# Mutations in a minibinder against glutathione-dependent formaldehyde-activating enzyme

The target is glutathione-dependent formaldehyde-activating enzyme from Sphingomonadales.

Target sequence: MTEGTDQPLKGHCLCGAVQITVTAFHKEIDICHCRMCQRWGGAFYAGLESDAFEIEGEDRISVYKSSDWAERAFCSKCGSNLWYKFLPTGNRTFLAGLFDVPEGMPIKHQIFVDEKPDWYDLAQESPMKTGPEIIAEAEAVGFTFD

Starting binder: GELEKAEKLAREKIRQLFELEKKYGYGGFMHYMFMLIFESIVKNPAYKKLSSEEQIAIFRKAFKEVRKELQ

Co-folded model of the target and the binder:
């Protein structure tokens, strides 16, 4: 599930008050085009998911509870967005731009492309799917969400 | 009780979803798919009388248990 990496990724907010080290992560970027991500980041959210990380400067982190099940974190000093956290699993998806991501990191999926505005496209070709499409694919092989 | 049955169902759904992910590689969609499962589970009457924090804690416990089993 989590793919190993040879070296940790180190990242920080604009002002440096929050430092994040990711020691294991999927070697992939996921792009979310949904309207909430657009409002939060100005366009899309480029996510790097990890469950193996360390954070310094936690006293400088503010958290906004964007729904009953989701939190969005940002630096209280400089405003840099830091992560999305899905509370029922505890998974965190870090903003990829916080890190010096190695060249050639693939975009795994672009999600909620039915909400993407028409003024941009990403240059790297990648799978583009809607929520209904991924649900239909899972149901076609017998999975039910009910 | 009813809550124990609902919790057992949650664990089974989480397990099934991880097995699908292993086959099909959903990436960031896993987040969305867990949200849909969670939303369905909390419609159960036994869960409805719980606070959001309690519902989340129970689901997270199930998620962590299944995750550990599949390591």
């Amino acid at each position: 599930m989590t793919e190993g990496t040879d070296q940790p990724l180190k990242g920080h907010c604009l002002c440096g008050a929050v430092q994040i080290t990711v020691t294991a992560f999927h070697k992939e970027i996921d792009i979310c085009h949904c309207r909430m991500c657009q409002r939060w980041g100005g366009a899309f959210y480029a996510g790097l998911e990890s469950d193996a990380f360390e954070i310094e400067g936690e006293d400088r982190i503010s958290v906004y509870k964007s729904s009953d099940w989701a939190e969005r974190a940002f630096c209280s000093k400089c405003g840099s967005n830091l992560w999305y956290k899905f509370l029922p699993t505890g998974n965190r998806t870090f903003l990829a731009g916080l890190f010096d991501v190695p060249e050639g990191m693939p975009i795994k999926h672009q999600i909620f492309v039915d909400e993407k505005p028409d003024w941009y496209d990403l240059a790297q070709e990648s799978p583009m799917k809607t929520g209904p499409e991924i649900i239909a694919e899972a149901e076609a092989v017998g999975f039910t969400f009910d | 009780g009813e809550l124990e049955k609902a919790e057992k169902l949650a664990r089974e759904k989480i397990r099934q979803l991880f097995e699908l992910e292993k086959k099909y590689g959903y990436g960031g969609f896993m987040h969305y798919m867990f949200m849909l499962i969670f939303e369905s589970i909390v419609k159960n009457p036994a869960y409805k009388k719980l606070s959001s924090e309690e519902q989340i804690a129970i689901f997270r416990k199930a998620f962590k248990e299944v995750r550990k089993e599949l390591q």

All structures and binding changes described here come from computation, not experiment.

## R60V

R60, in the binder's third helix, lies against target P88, shares a backbone hydrogen bond with it, and sits near the like charge of target K85. Valine here is predicted to weaken binding, and the starting design remains the parent. The candidate has no reliable pose. Short, β-branched valine may suit the helix poorly or cover too little of the target loop.

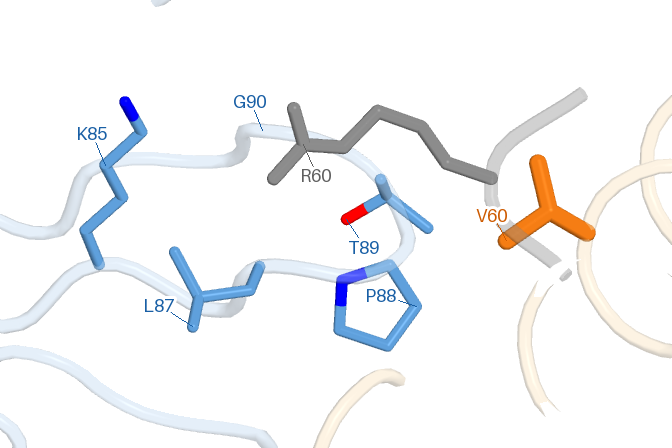
R60V beside target K85, P88 and T89, with the old side chain gray, the new one orange and target residues blue. These views use one predicted model apiece and draw its polar contacts as dashes; only those that persist from model to model count as bonds in the text.

## K13L, H31F and I56W

Binder K13 hydrogen-bonds to target T144 and D146, H31 rests against target Y84 and F86, and I56 meets target W69, L87 and P88. Predicted affinity falls sharply, so the parent stays. The complex cannot be modelled with confidence. Lost hydrogen bonding or crowding by tryptophan could be responsible, but the mutations cannot be separated.

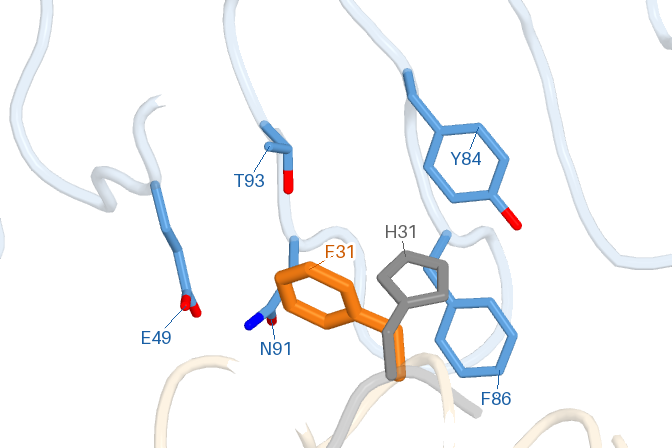
H31F among target E49, Y84, F86 and N91.

## G25A and E39D

G25, in a binder loop, has no lasting target contact, while E39 in the second helix grazes target W69. The modelled interaction gets weaker, and neither mutation is kept. Neither new residue holds a contact, although binder K13 gains a salt bridge to target D146. The contacts do not explain the decline.

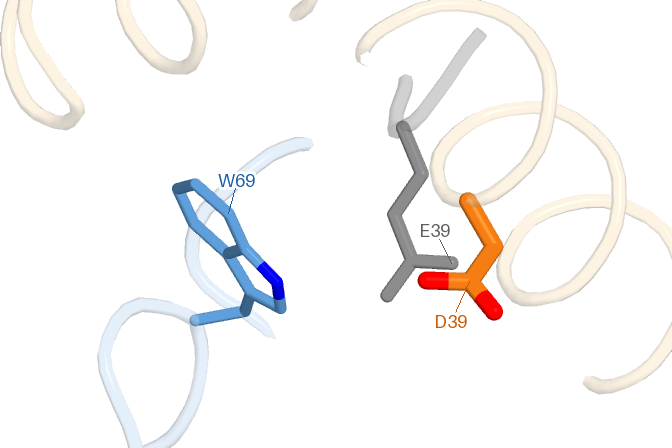
E39D near target W69.

## L36A and F38H

In the binder's second helix, L36 touches target I135 and F145, and F38 covers target P88. This candidate is expected to be a much weaker binder and is dropped. Its placement on the target is uncertain. Both mutations reduce hydrophobic surface, and this pair alone cannot show which matters.

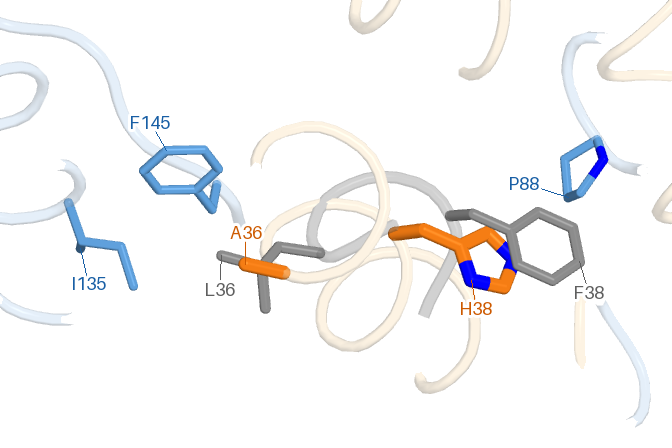
F38H and L36A overlaid on the parent's pose, with target P88, I135 and F145.

## Q16P and L20K

Q16 and L20, in the binder's first helix, both lean on target F143. The pair is predicted to strengthen binding, and the candidate becomes the parent. P16 and K20 contact target V141 instead, and binder L17 also leaves F143. Elsewhere, binder Y26 reaches target H26 and binder Y32 reaches target I111. Proline usually disturbs a helix, so the gain may reflect a local rearrangement, though neither mutation can claim it alone.

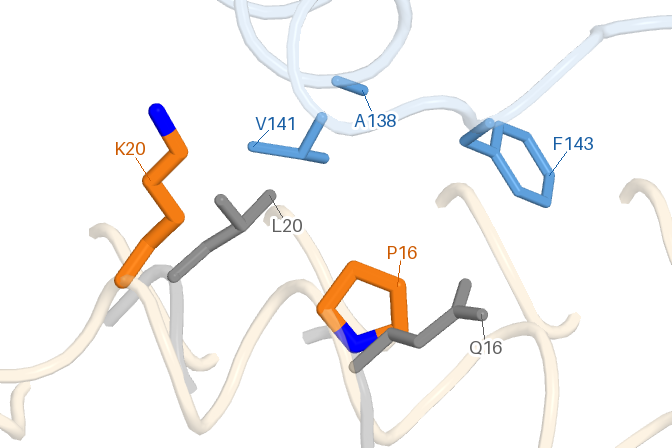
L20K and Q16P with target A138, V141 and F143.

## L36A

In the current parent, L36 contacts target I134 and F145. Predicted affinity rises with alanine, which is carried forward. A36 nestles against target I134 and I135, and binder I37 gains target A138 and E139. A smaller side chain probably lets the two helices sit closer. This casts suspicion on F38H in the earlier pairing, although that parent was different.

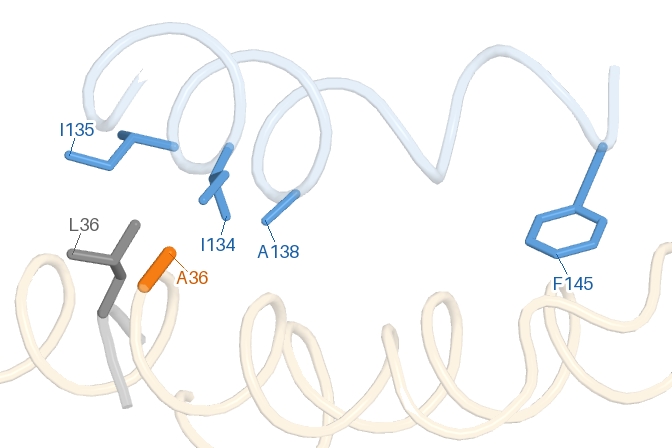
L36A with target I134, I135, A138 and F145.

## E12R, F29Y and I56V

Binder E12 makes no steady contact, F29 sits among target H109, I111, K129 and I134, and I56 touches target W69, L87 and P88. The modelled interaction gets stronger, and all three mutations enter the parent. R12 forms a salt bridge with target D146. Y29 keeps the ring's contacts and adds a hydrogen bond to target E137, while V56 retains isoleucine's partners. Either new polar contact could plausibly help.

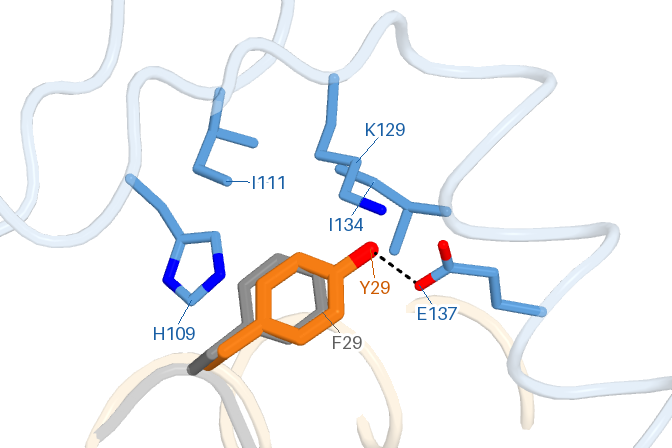
F29Y among target H109, I111, K129, I134 and E137.

## L17T and F38E

Binder L17 now touches target V141, and F38 lies against target W69, F86 and P88. These mutations are predicted to diminish binding greatly and are discarded. No dependable pose emerges. Burying glutamate against a nonpolar patch is likely costly, which fits the earlier result with histidine at 38, but L17T may contribute too.

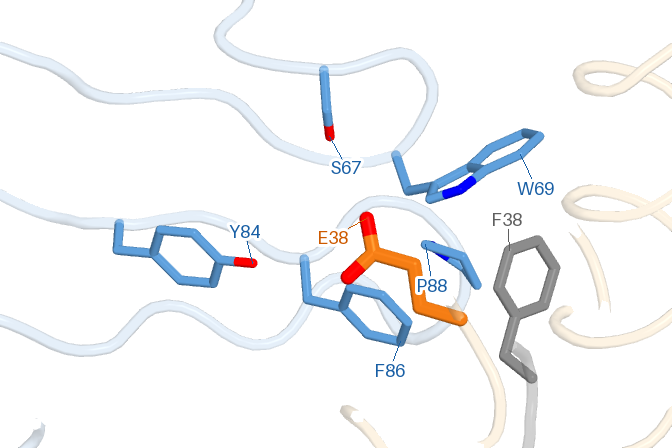
F38E overlaid on the parent's pose, with target W69, Y84, F86 and P88.

## L17E

Here L17, the binder residue against target V141, changes alone. Predicted affinity falls, leaving the parent in place. E17 holds no contact and the binder shifts: K20 loses target V141, R12 loses target D146, and K13 hydrogen-bonds to the target backbone at A138, E139 and V141. A nonpolar residue at 17 appears to help seat the first helix.

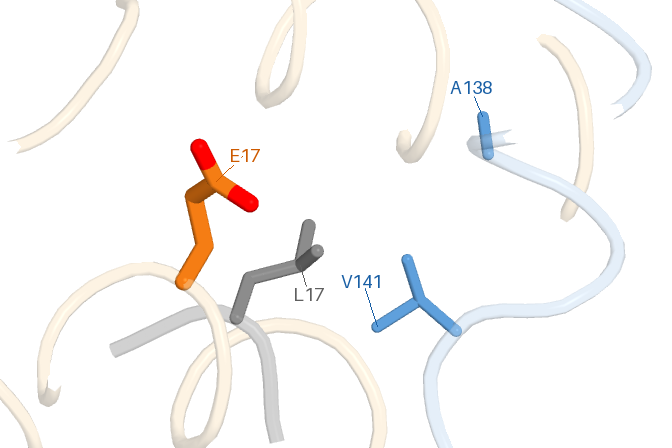
L17E near target A138 and V141.

## R12E and R60F

Binder R12 pairs with target D146, and R60 has side-chain and backbone contact with target P88. The modelled interaction gets far weaker, so both arginines stay. The candidate cannot be placed reliably. Glutamate could repel D146, though earlier parents carried it, and a rigid ring at 60 may fit the target loop badly.

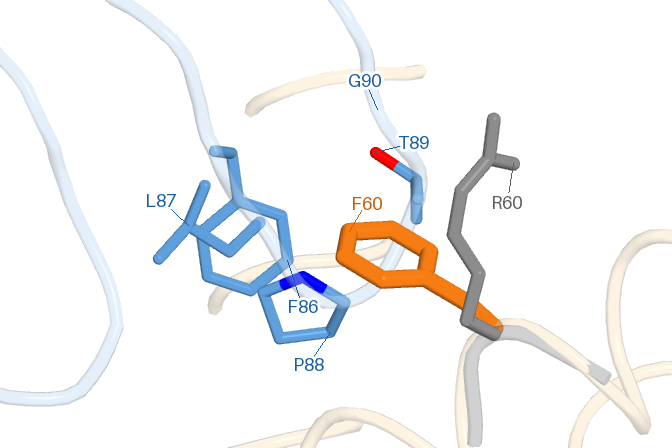
R60F overlaid on the parent's pose, with target L87, P88, T89 and G90.

## E39M and S40L

Binder E39 has no stable target partner, and S40 hydrogen-bonds to target E139. The combination is predicted to boost binding and becomes the parent. L40 lies against target I135 and E139, while M39 makes no steady contact. Trading a hydrogen bond for nonpolar contact at 40 is a plausible explanation, but removing the charge at 39 could also matter.

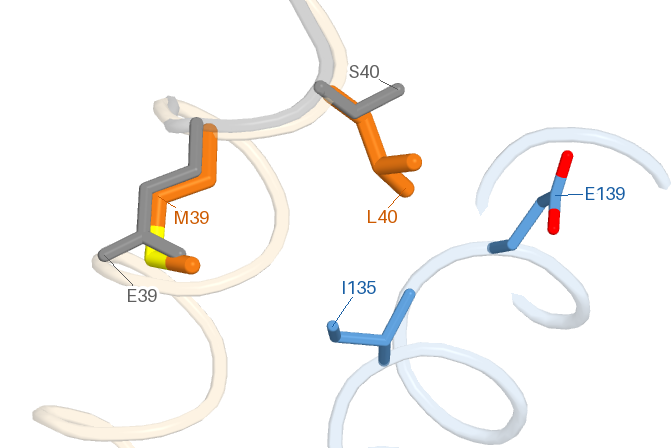
S40L and E39M with target I135 and E139.

## I41L and R67K

Binder I41 makes no regular target contact, and R67 only brushes target D51. Predicted affinity is essentially unchanged, and the parent is retained. K67 forms a salt bridge with D51, while L41 remains unengaged. That bridge may add little, as is common when water competes for the charges.

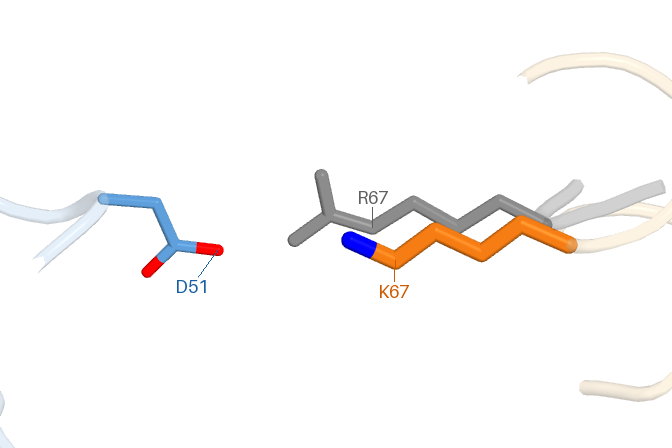
R67K beside target D51.

## H31N and F38Y

Binder H31 contacts target F86 and hydrogen-bonds to target N91, while F38 covers target W69, F86 and P88. The modelled interaction holds about level, and neither mutation is adopted. N31 keeps the bond to N91 but loses F86, and Y38 keeps phenylalanine's partners. Given the results with histidine and glutamate, a large, mostly nonpolar ring seems to be what suits 38.

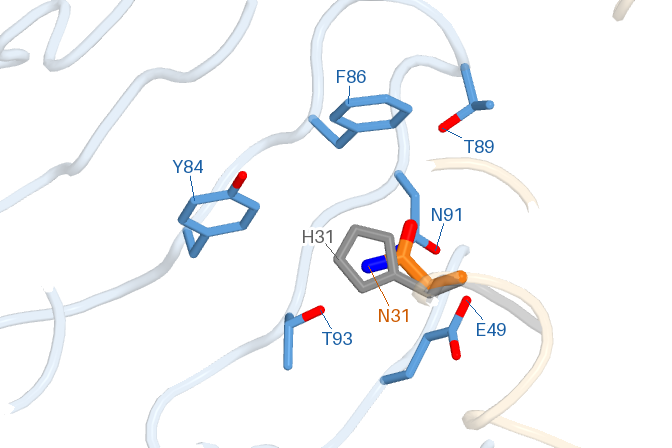
H31N with target E49, F86 and N91.

## H31N, Y32I and M33L

Binder H31 touches target F86 and N91, Y32 meets target I111 and I134, and M33 lies along target E137 and A138. This candidate is expected to bind about as well as the parent, which stays. N31 now hydrogen-bonds to target E49, and I32 and L33 keep their predecessors' partners. Positions 32 and 33 seem to accept other sizeable hydrophobic side chains.

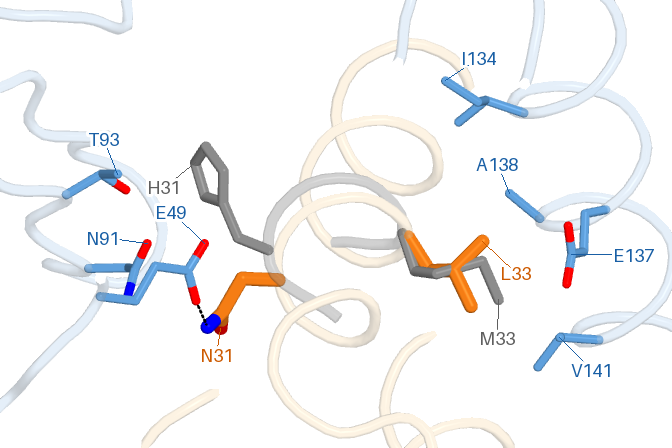
H31N and M33L with target E49, N91, E137 and A138.

## P16G and R60S

Binder P16 rests on target V141 and F145. R60 contacts target P88 and T89 and hydrogen-bonds to the backbone of both. The pair is predicted to weaken binding and is set aside. G16 scarcely reaches V141, and S60 touches P88 without either hydrogen bond. Both smaller residues give up contact, so either could account for the decline.

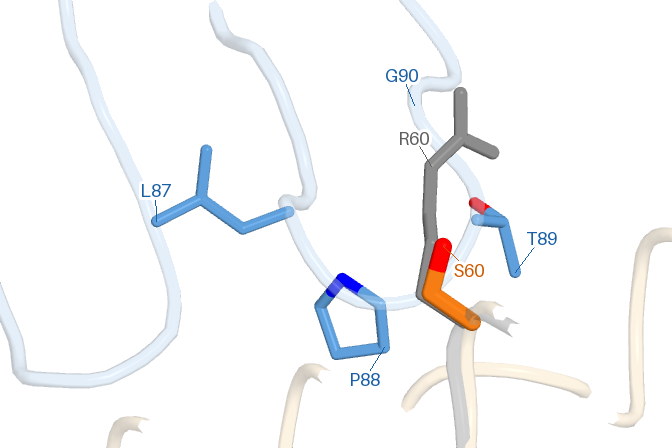
R60S beside target L87, P88, T89 and G90.

## K20R and F63L

Binder K20 touches target V141, and F63 rests against target T89. Predicted affinity falls steeply, and the parent is kept. Both new residues retain those partners, but binder R60 loses its hold on target P88 and binder Y29 loses target I134. The ring at 63 may brace the third helix against the target loop, though K20R cannot be excluded.

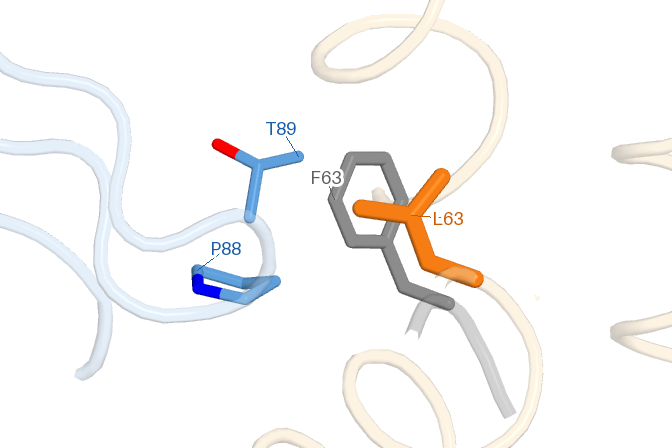
F63L near target P88 and T89.

## R60L

R60, which spans target P88 and T89, again changes alone. The modelled interaction is about the same, and arginine stays. L60 preserves contact with both residues and the backbone bond to P88, losing the hydrogen bond to T89. Charge therefore seems dispensable. Shape may matter more, since candidates with valine, serine or phenylalanine fare worse, though the last two carry other mutations.

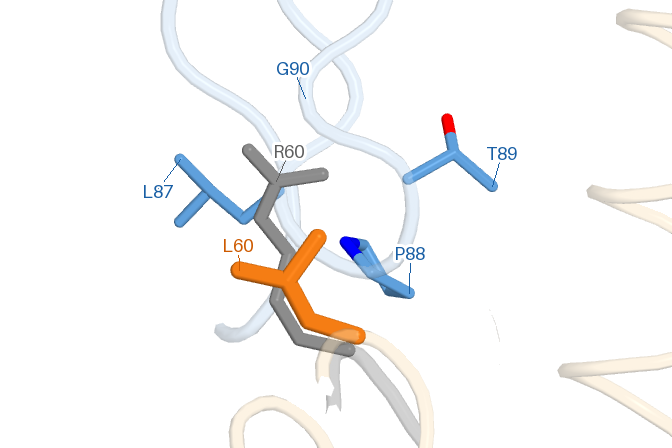
R60L beside target L87, P88, T89 and G90.

## G27R, F34A and A36S

Binder G27, in a loop, skims target H26 and E28. F34 contacts target T89, and A36 meets target I134 and I135. The candidate is expected to be a far weaker binder and is not kept. R27 reaches target H26, but A34 makes only glancing contact with target F86 and T89, and S36 loses target I134. Lost nonpolar contact is a likely cause, and replacing glycine may also strain the loop.

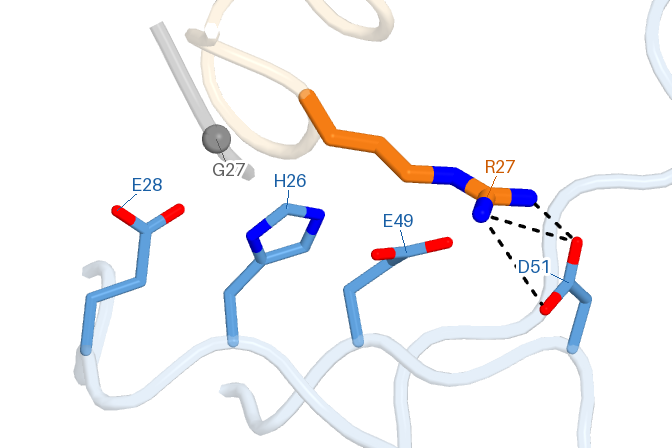
G27R with target H26, E28, E49 and D51.

## What the predictions favor

The best design carries E12R, Q16P, L20K, F29Y, L36A, E39M, S40L and I56V. It has a confidently modelled interface and is predicted to bind much more strongly than the starting design.

Final binder: GELEKAEKLARRKIRPLFEKEKKYGYGGYMHYMFMAIFMLIVKNPAYKKLSSEEQVAIFRKAFKEVRKELQ

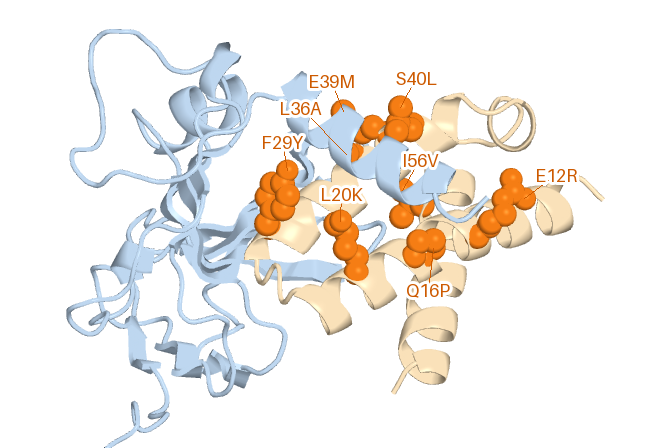
The final complex, with the target pale blue, the binder pale orange and side chains that differ from the start as orange spheres.

The predictions favor a largely nonpolar second helix that bridges two target surfaces. Against the target helix bearing I134 and I135, they favor small alanine at binder position 36, flanked by larger hydrophobic residues at 32, 33, 37 and 40. Tyrosine at 29 fits among target H109, I111 and K129 and bonds to target E137. In the first helix, the favored P16, L17 and K20 gather around target V141, with a basic residue near target D146.

On the other surface, formed by target W69, F86, P88 and T89, the predictions favor phenylalanine or tyrosine at binder position 38, a modest aliphatic residue at 56, and arginine or leucine at 60. The rings at 34 and 63 look worth keeping, although neither is tested alone. Position 31 accepts histidine or asparagine, hydrogen-bonding toward target N91 or E49.

The clearest things to avoid are glutamate at binder position 17, valine at 60 and a return to leucine at 36. Evidence from combined mutations also argues against histidine or glutamate at 38 and, more tentatively, tryptophan at 56 and serine at 36.